# Reshaping a nanobody against a bacterial YlxR family protein

The target, a bacterial YlxR family protein: MLERTCLACGRKTAKRELLRLSRTPEGVFVIDARQKLPGRGAYVCPTRACAELLQRKKGLHHGFRQQVPPEIYQRILDFVQETTMIGDNSAD

The starting binder, a 113-residue nanobody (VHH): DVQLQASGGGSVQAGGSLRLSCVASQNIDDFLPMGWYRQVPGSQRERVALIWGSRINYAGSVEGRFTISRDNAKNSIYLQMNNLKPEDSAVYYCRALDNGSYWGQGTQVTVSS

In silico complex, binder last:
């Protein structure tokens, strides 16, 4: 079983339990939920706590060793909220 | 791109059951977050049930009555809807989330008193 470490909380768990962020060969940062895109990947637990912590600590800057556009952190938060939280305060 | 086809809607008396199916055009697996949404005319689509790996979440209004499931071999997710109520009447949509958001065509569910 392939394991990866969450860049936010440091938990090591199965790859399928984590959200993958990819830097494409063109240098663009994208969410890669299917874990199929080429390029270097970074992983975070798909939870609001870890998405927020990732943003506050600039975990992708550290994981990719470069400045990372702030909009990807917001997209991760929105994605996690949309895919794991129901029935209270989210609308699309 | 992922193309989704939802089916299984229909008319049923209150207390009845329906099973919705959603078939994806590409192989799905535990990595791909998917779910069911519903919409009454004039309202926003609301989340009903979501599945991502081992994570399953339901709207409070359907918990205990609806069950989402995934069959990766058939590239499908399902929604088993039991003890249906008139307020469950809506167009139901399946959705997949990856780099973008992909929606199936809706399937109408109508629950009569």
């Amino acid at each position: 079983m392939l394991e990866r470490t969450c860049l936010a909380c440091g938990r090591k768990t199965a790859k399928r339990e984590l959200l993958r962020l990819s830097r494409t060969p063109e240098g663009v940062f994208v969410i890669d939920a299917r874990q199929k895109l080429p390029g270097r990947g970074a992983y975070v637990c798909p939870t609001r706590a870890c998405a927020e912590l990732l943003q506050r600590k600039k975990g992708l800057h550290h994981g990719f060793r470069q400045q990372v556009p702030p909009e990807i952190y917001q997209r991760i938060l929105d994605f996690v909220q949309e895919t794991t939280m129901i029935g209270d305060n989210s609308a699309d | 791109d992922v193309q989704l086809q939802a089916s299984g809607g229909g008319s049923v008396q209150a207390g009845g059951s329906l099973r919705l199916s959603c078939v994806a055009s590409q192989n799905i697996d535990d990595f791909l977050p998917m779910g069911w949404y519903r919409q009454v005319p004039g309202s926003q689509r609301e989340r009903v049930a979501l599945i991502w790996g081992s994570r399953i979440n339901y709207a409070g209004s359907v918990e205990g009555r609806f069950t989402i499931s995934r069959d990766n071999a058939k590239n499908s997710i399902y929604l088993q809807m039991n003890n249906l109520k008139p307020e469950d009447s809506a167009v139901y949509y399946c959705r997949a989330l990856d780099n973008g958001s992909y929606w199936g065509q809706g399937t109408q569910v109508t629950v009569s008193s």

The nanobody initially covers the target's Phe79, Glu82 and Thr83 on a helix, the loop after that helix, and a polar patch around Arg16, Glu17 and Ala33 to Gln35. Numbering is sequential along each chain, with no antibody scheme applied. All structures and binding effects here are computed, and none has been tested experimentally. Each round changes the parent sequence, meaning the best binder so far.

## CDR1 and CDR3

Problem: In CDR1, Asp30 grazes the target's Arg16, while Phe31 lies against target Arg16, Arg34 and Gln35. Would p.Asp30Tyr with p.Phe31Gln be a predicted step backward?

Solution: No, more like standing still, so the parent stays. Tyr30 hydrogen-bonds to target Glu17 and Gln31 to the backbone of target Arg34, but bonds to target Glu82 disappear. Gains and losses may cancel.

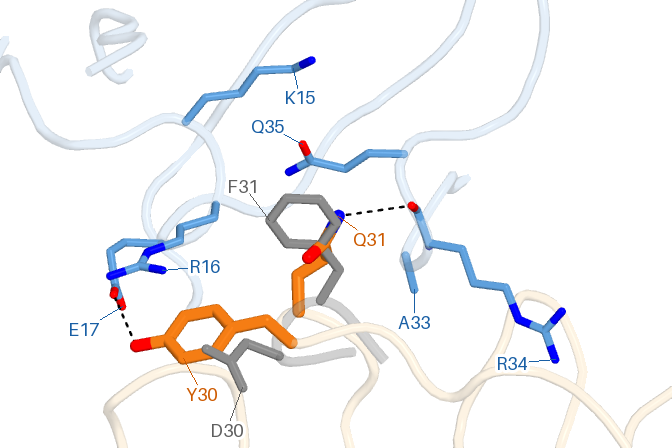
Changes p.Asp30Tyr and p.Phe31Gln, with old side chains gray, new ones orange, and target residues including Arg16, Glu17 and Arg34 blue. The close-ups each come from a single predicted structure, whose polar contacts are dashed; some don't hold up in repeat predictions, and the text doesn't count them.

Problem: Leu32 in CDR1 rests on target Arg34, and Leu97 in CDR3 on target Phe79, Glu82 and Thr83. Is the target expected to be bound less tightly after p.Leu32Gly and p.Leu97Ile?

Solution: No, far more tightly, and both enter the parent. Gly32 forms a backbone-to-backbone hydrogen bond with target Ala33, while Ile97 still covers target Phe79 and Thr83. Shedding a side chain may let the backbones meet, though either change could account for the gain.

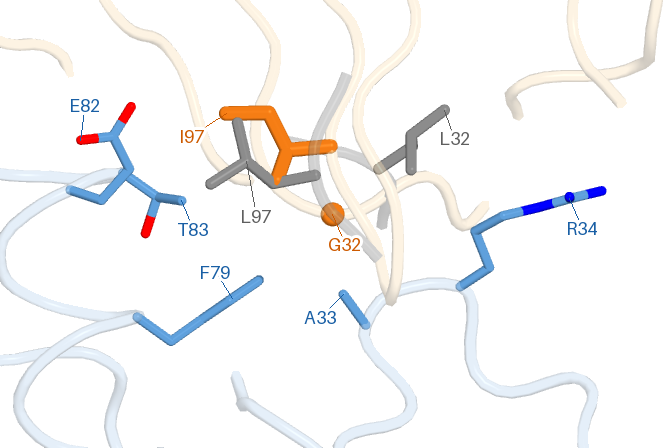
Changes p.Leu32Gly and p.Leu97Ile with target Ala33, Arg34, Phe79 and Thr83.

## CDR2 and its surroundings

Problem: Gly53 in CDR2 skims target Arg16 and Glu17, and Tyr102 in CDR3 has no lasting contact. Could p.Gly53Arg with p.Tyr102Arg loosen the modelled grip?

Solution: Yes, greatly, and the parent stays. Arg53 bonds to the backbone of target Arg16, while Arg102 finds no steady partner. The binder shifts and loses its Gly32 bond, perhaps because position 53 has little room.

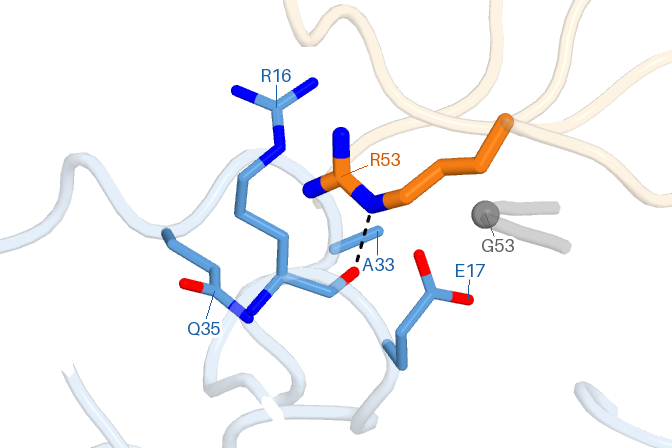
Change p.Gly53Arg with target Arg16 and Glu17.

Problem: Leu50 in CDR2 nestles against target Thr83, Thr84 and Ile86. Would p.Leu50Gly be worth keeping for predicted binding?

Solution: No, binding declines sharply. Gly50 holds no steady contact, and the binder's Gly32 bond and Pro33's contact with target Phe79 also vanish. The leucine probably fills a space that helps seat the whole nanobody.

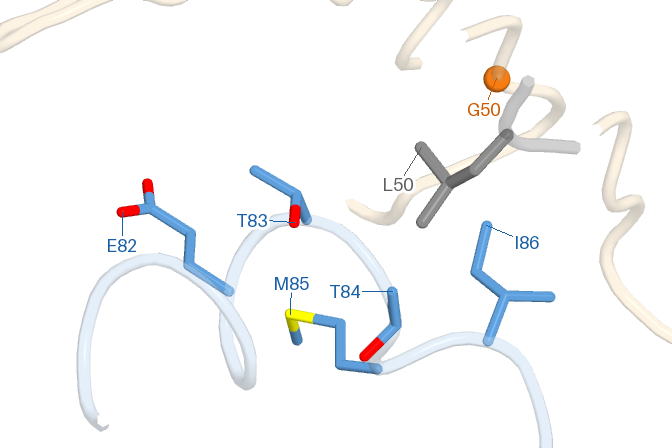
Change p.Leu50Gly with target Thr83, Thr84 and Ile86.

Problem: Trp52 in CDR2 spans target Leu19, Pro46, Phe79, Thr83 and Thr84. Does p.Trp52Val compromise computed binding relative to the parent?

Solution: Yes, severely, and no reliable bound arrangement emerges. Valine is hydrophobic too, but presumably far too small to cover the largely nonpolar patch beneath the tryptophan rings.

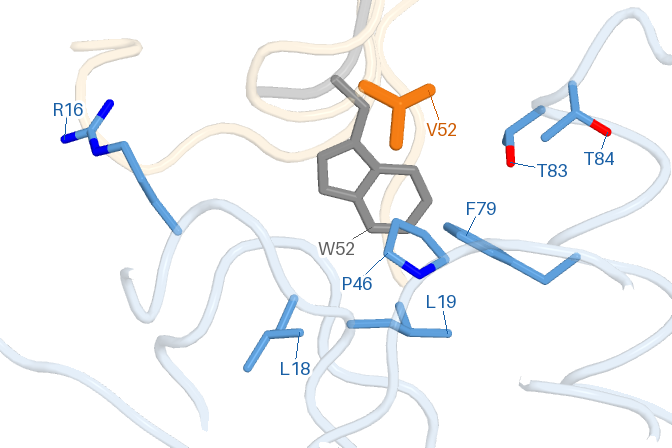
Change p.Trp52Val with target Leu19, Pro46, Phe79 and Thr83.

Problem: Leu50 still meets target Thr83, Thr84 and Ile86, while Tyr58 in CDR2 brushes target Ile86. Would p.Leu50Ala with p.Tyr58Arg set predicted binding back?

Solution: Yes, a long way, so both are dropped. Ala50 and Arg58 only graze the target, and the binder's Trp52 loses target Thr83. Given the glycine result, missing bulk at position 50 is the likelier cause.

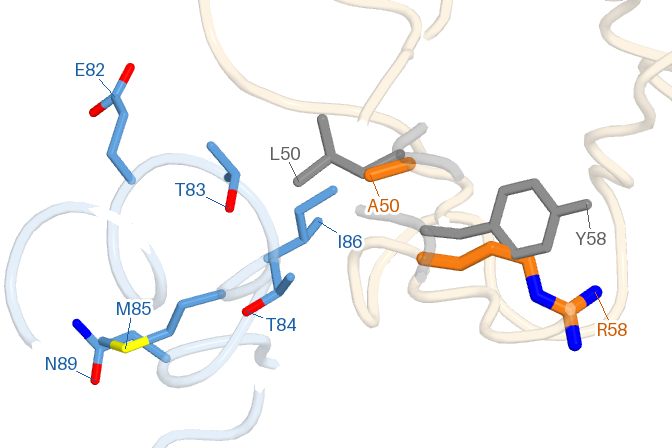
Changes p.Leu50Ala and p.Tyr58Arg with target Thr83, Thr84 and Ile86.

## The edges of the site

Problem: The binder's Asp30 and Tyr58 make only glancing contact with target Arg16 and Ile86, respectively. Is the target expected to be held less tightly after p.Asp30Thr and p.Tyr58Ser?

Solution: No, more tightly, and both join the parent. Thr30 hydrogen-bonds to the backbone of target Arg34 and rests on target Gln35, while Ser58 makes no steady contact. A small polar residue may fit this loop well, although the pairing leaves the credit uncertain.

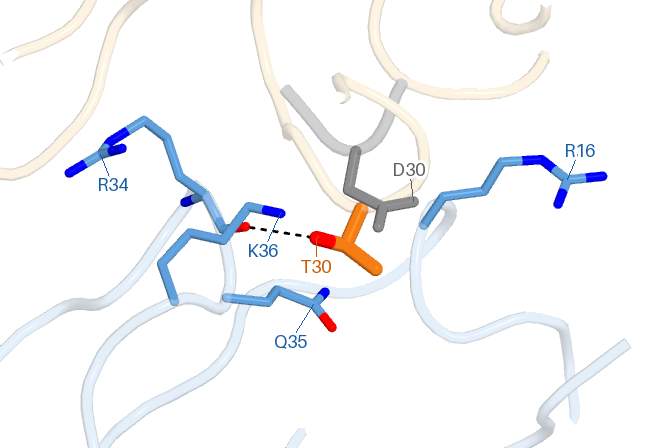
Change p.Asp30Thr with target Arg16, Arg34 and Gln35.

Problem: Ile56 in CDR2 shares a backbone hydrogen bond with target Ile86. Could p.Ile56Phe cost the binder some predicted grip?

Solution: No, the grip stays about as before, as does the parent. Phe56 loses that bond and merely brushes target Met85 and Asp88, suggesting that this contact contributes little.

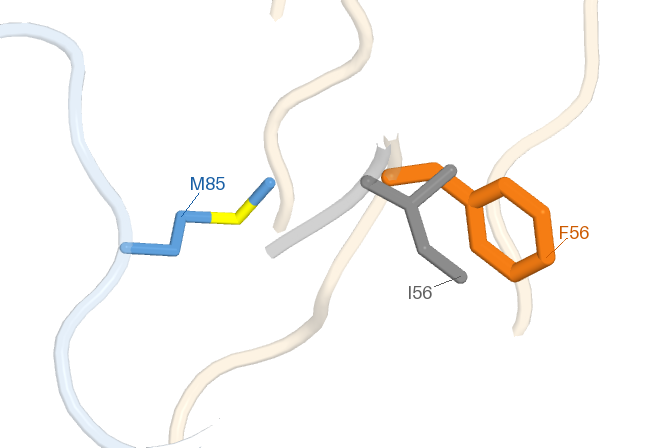
Change p.Ile56Phe with target Met85.

Problem: Asp29 in CDR1 grazes target Arg16, and Leu50 now sits against target Thr83 and Met85. Would p.Asp29Leu and p.Leu50Val be worth adopting for modelled binding?

Solution: Not especially; binding barely changes and the parent stands. Leu29 has no steady contact, while Val50 keeps target Thr83. A branched hydrophobic side chain seems to supply the bulk that glycine and alanine lack.

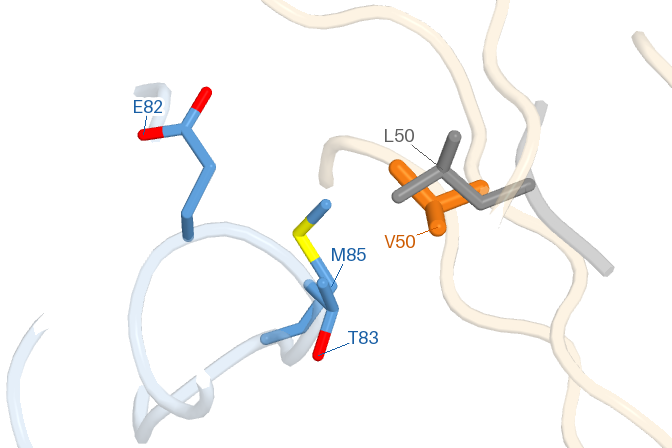
Change p.Leu50Val with target Thr83 and Met85.

## The target's helix end and polar loops

Problem: Pro33 in CDR1 lies on target Phe79 and Thr83, and Asn57 in CDR2 on target Met85. Do p.Pro33Thr and p.Asn57Leu compromise predicted binding?

Solution: Yes, heavily, leaving no trustworthy model of the complex, and neither is kept. Losing proline may loosen CDR1, and leucine's side chain cannot hydrogen-bond, but the two effects cannot be separated.

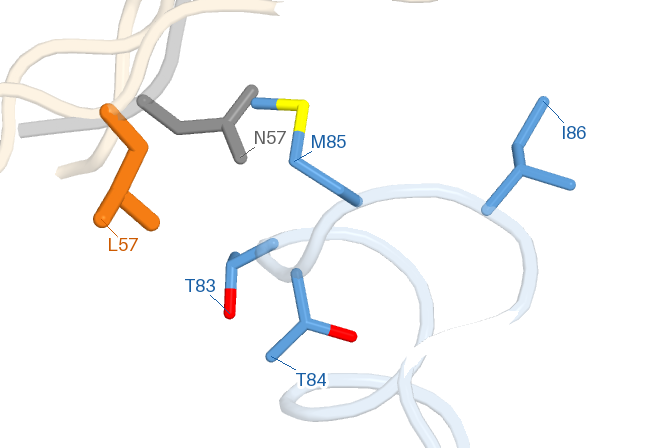
Change p.Asn57Leu with target Thr83, Thr84 and Met85.

Problem: The binder's Asn57 again starts against target Met85. Would p.Asn57Gln alone be a computed step backward?

Solution: No, a step forward, and it enters the parent. Gln57 keeps that contact and hydrogen-bonds to the backbone of target Thr83 and Met85. One extra methylene probably brings the amide within reach of both.

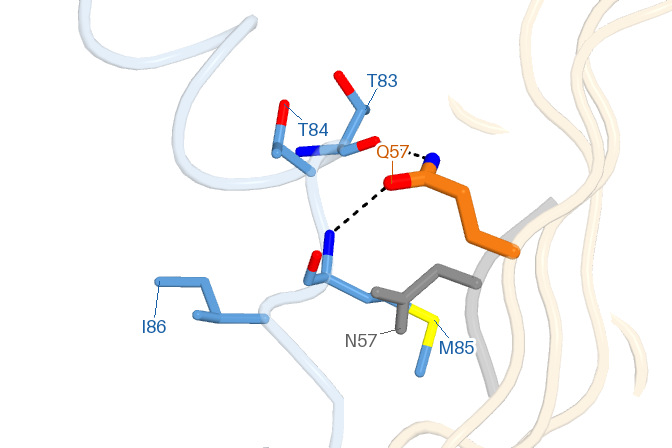
Change p.Asn57Gln with target Thr83 and Met85.

Problem: The binder's Thr30 bonds to the backbone of target Arg34. Asp98 in CDR3, though close to the like-charged target Asp32, bonds to the backbone of target Ala33 and forms a salt bridge with Arg34. Is the target expected to be bound less tightly after p.Thr30Arg and p.Asp98Glu?

Solution: Yes, much less tightly, so the parent stays. Glu98 keeps the salt bridge, but both backbone bonds go, and Arg30 only skims target Ala33, Arg34 and Lys36. Extra length at either position, or positive charge beside those basic residues, may be responsible.

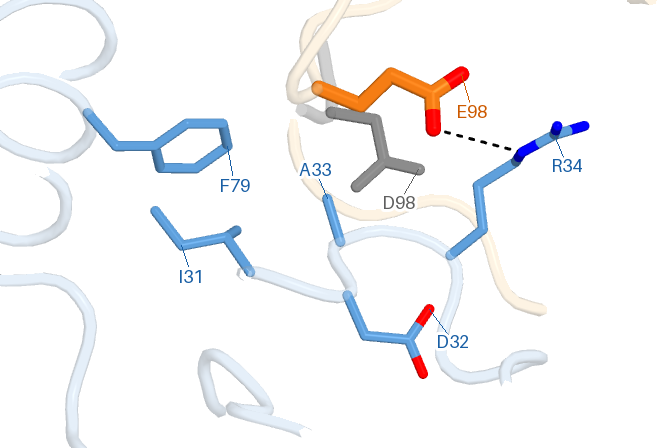
Change p.Asp98Glu with target Asp32, Ala33 and Arg34.

Problem: The binder's Gly32 bonds to target Ala33 through the backbone, and Gly53 skims target Arg16 and Glu17. Could p.Gly32Asp with p.Gly53Asp weaken the predicted grip?

Solution: Yes, drastically; no dependable pose is found, and both glycines stay. Either aspartate may crowd a close approach, and Asp53 could also repel target Glu17.

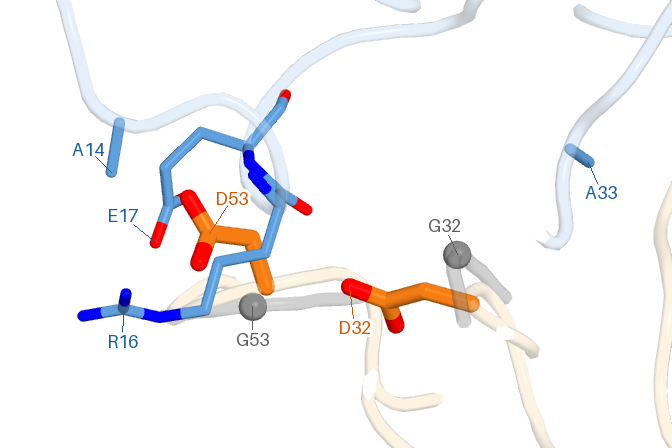
Changes p.Gly32Asp and p.Gly53Asp laid onto the parent's pose, with target Arg16, Glu17 and Ala33.

Problem: The binder's Gln57 bonds to the backbone of target Thr83 and Met85, while Ser58 brushes target Met85 and Gly87. Would p.Gln57Lys and p.Ser58Tyr be worth keeping for computed binding?

Solution: No, binding declines. Lys57 still leans on target Met85 but makes neither hydrogen bond, and Tyr58 has no lasting contact. Length without the amide seems insufficient, though the tyrosine may contribute.

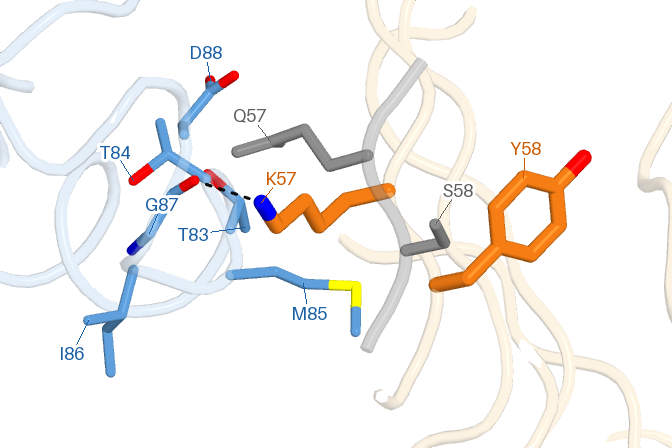
Changes p.Gln57Lys and p.Ser58Tyr with target Thr83, Met85 and Gly87.

Problem: Arg55 in CDR2 bonds to the backbone of target Pro46, and Gln57 to that of target Thr83 and Met85. Do p.Arg55Asn and p.Gln57Ser compromise modelled binding?

Solution: Yes, badly, and neither is retained. Both replacements merely graze the target, and those bonds are lost. The new side chains are polar but probably too short.

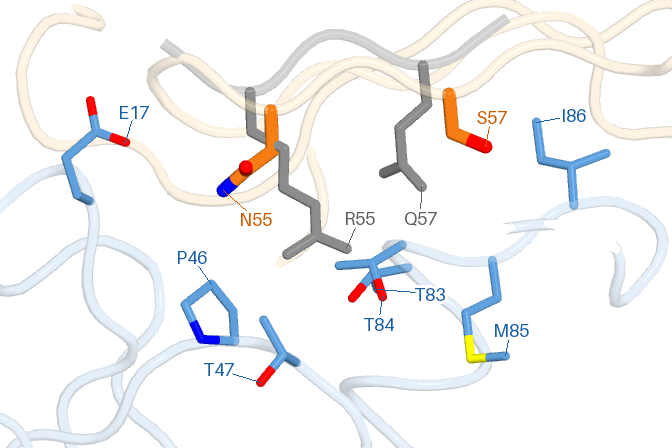
Changes p.Arg55Asn and p.Gln57Ser with target Pro46, Thr83 and Met85.

Problem: The binder's Thr30 engages target Arg34 and Gln35, and Gly53 lies beside target Arg16 and Glu17. Would p.Thr30Lys with p.Gly53Lys be a predicted step backward?

Solution: Yes, a large one, with no credible pose, so the parent remains. As with the earlier arginines, long positive side chains may suit neither this basic surface nor the available space.

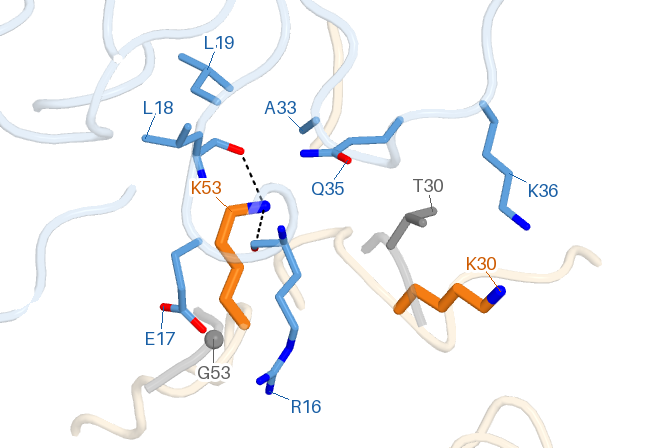
Changes p.Thr30Lys and p.Gly53Lys with target Arg16, Glu17, Gln35 and Lys36.

## The whole interface

The best design comes from round 11 and carries p.Asp30Thr, p.Leu32Gly, p.Asn57Gln, p.Tyr58Ser and p.Leu97Ile. It is predicted to bind far better than the starting nanobody, with a confidently modelled interface.

Its sequence: DVQLQASGGGSVQAGGSLRLSCVASQNIDTFGPMGWYRQVPGSQRERVALIWGSRIQSAGSVEGRFTISRDNAKNSIYLQMNNLKPEDSAVYYCRAIDNGSYWGQGTQVTVSS

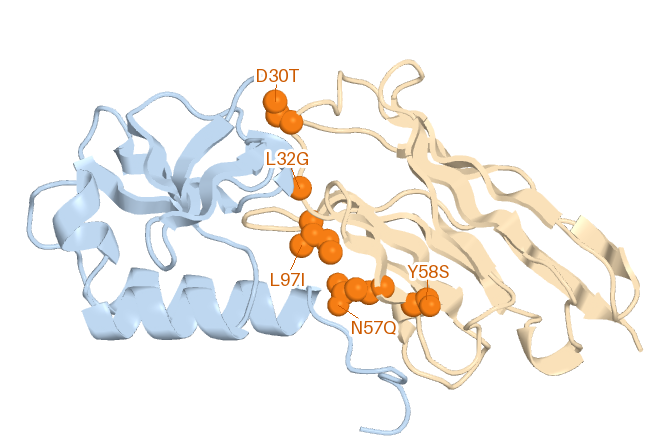
The final complex, with the target pale blue, the binder pale orange, and side chains that differ from the start as orange spheres.

The predictions favor a hydrophobic center over the target's Phe79 and Thr83: a large aromatic at binder position 52 and leucine or valine at 50, supported by Pro33 and Ile97. Around it they favor hydrogen bonds to the target's backbone, best shown by the binder's Gln57 reaching Thr83 and Met85. Binder Thr30, Gly32 and Asp98 similarly hold the target's Ala33 and Arg34, and binder Arg55 reaches target Pro46. Salt bridges join binder Asp98 to target Arg34 and binder Arg95 to target Glu82.

The predictions argue against shrinking binder position 52, cutting 50 below valine, or giving up the amide at 57. On the evidence of paired changes only, they also favor keeping glycine at 32 and 53 and avoiding long positive side chains at 30.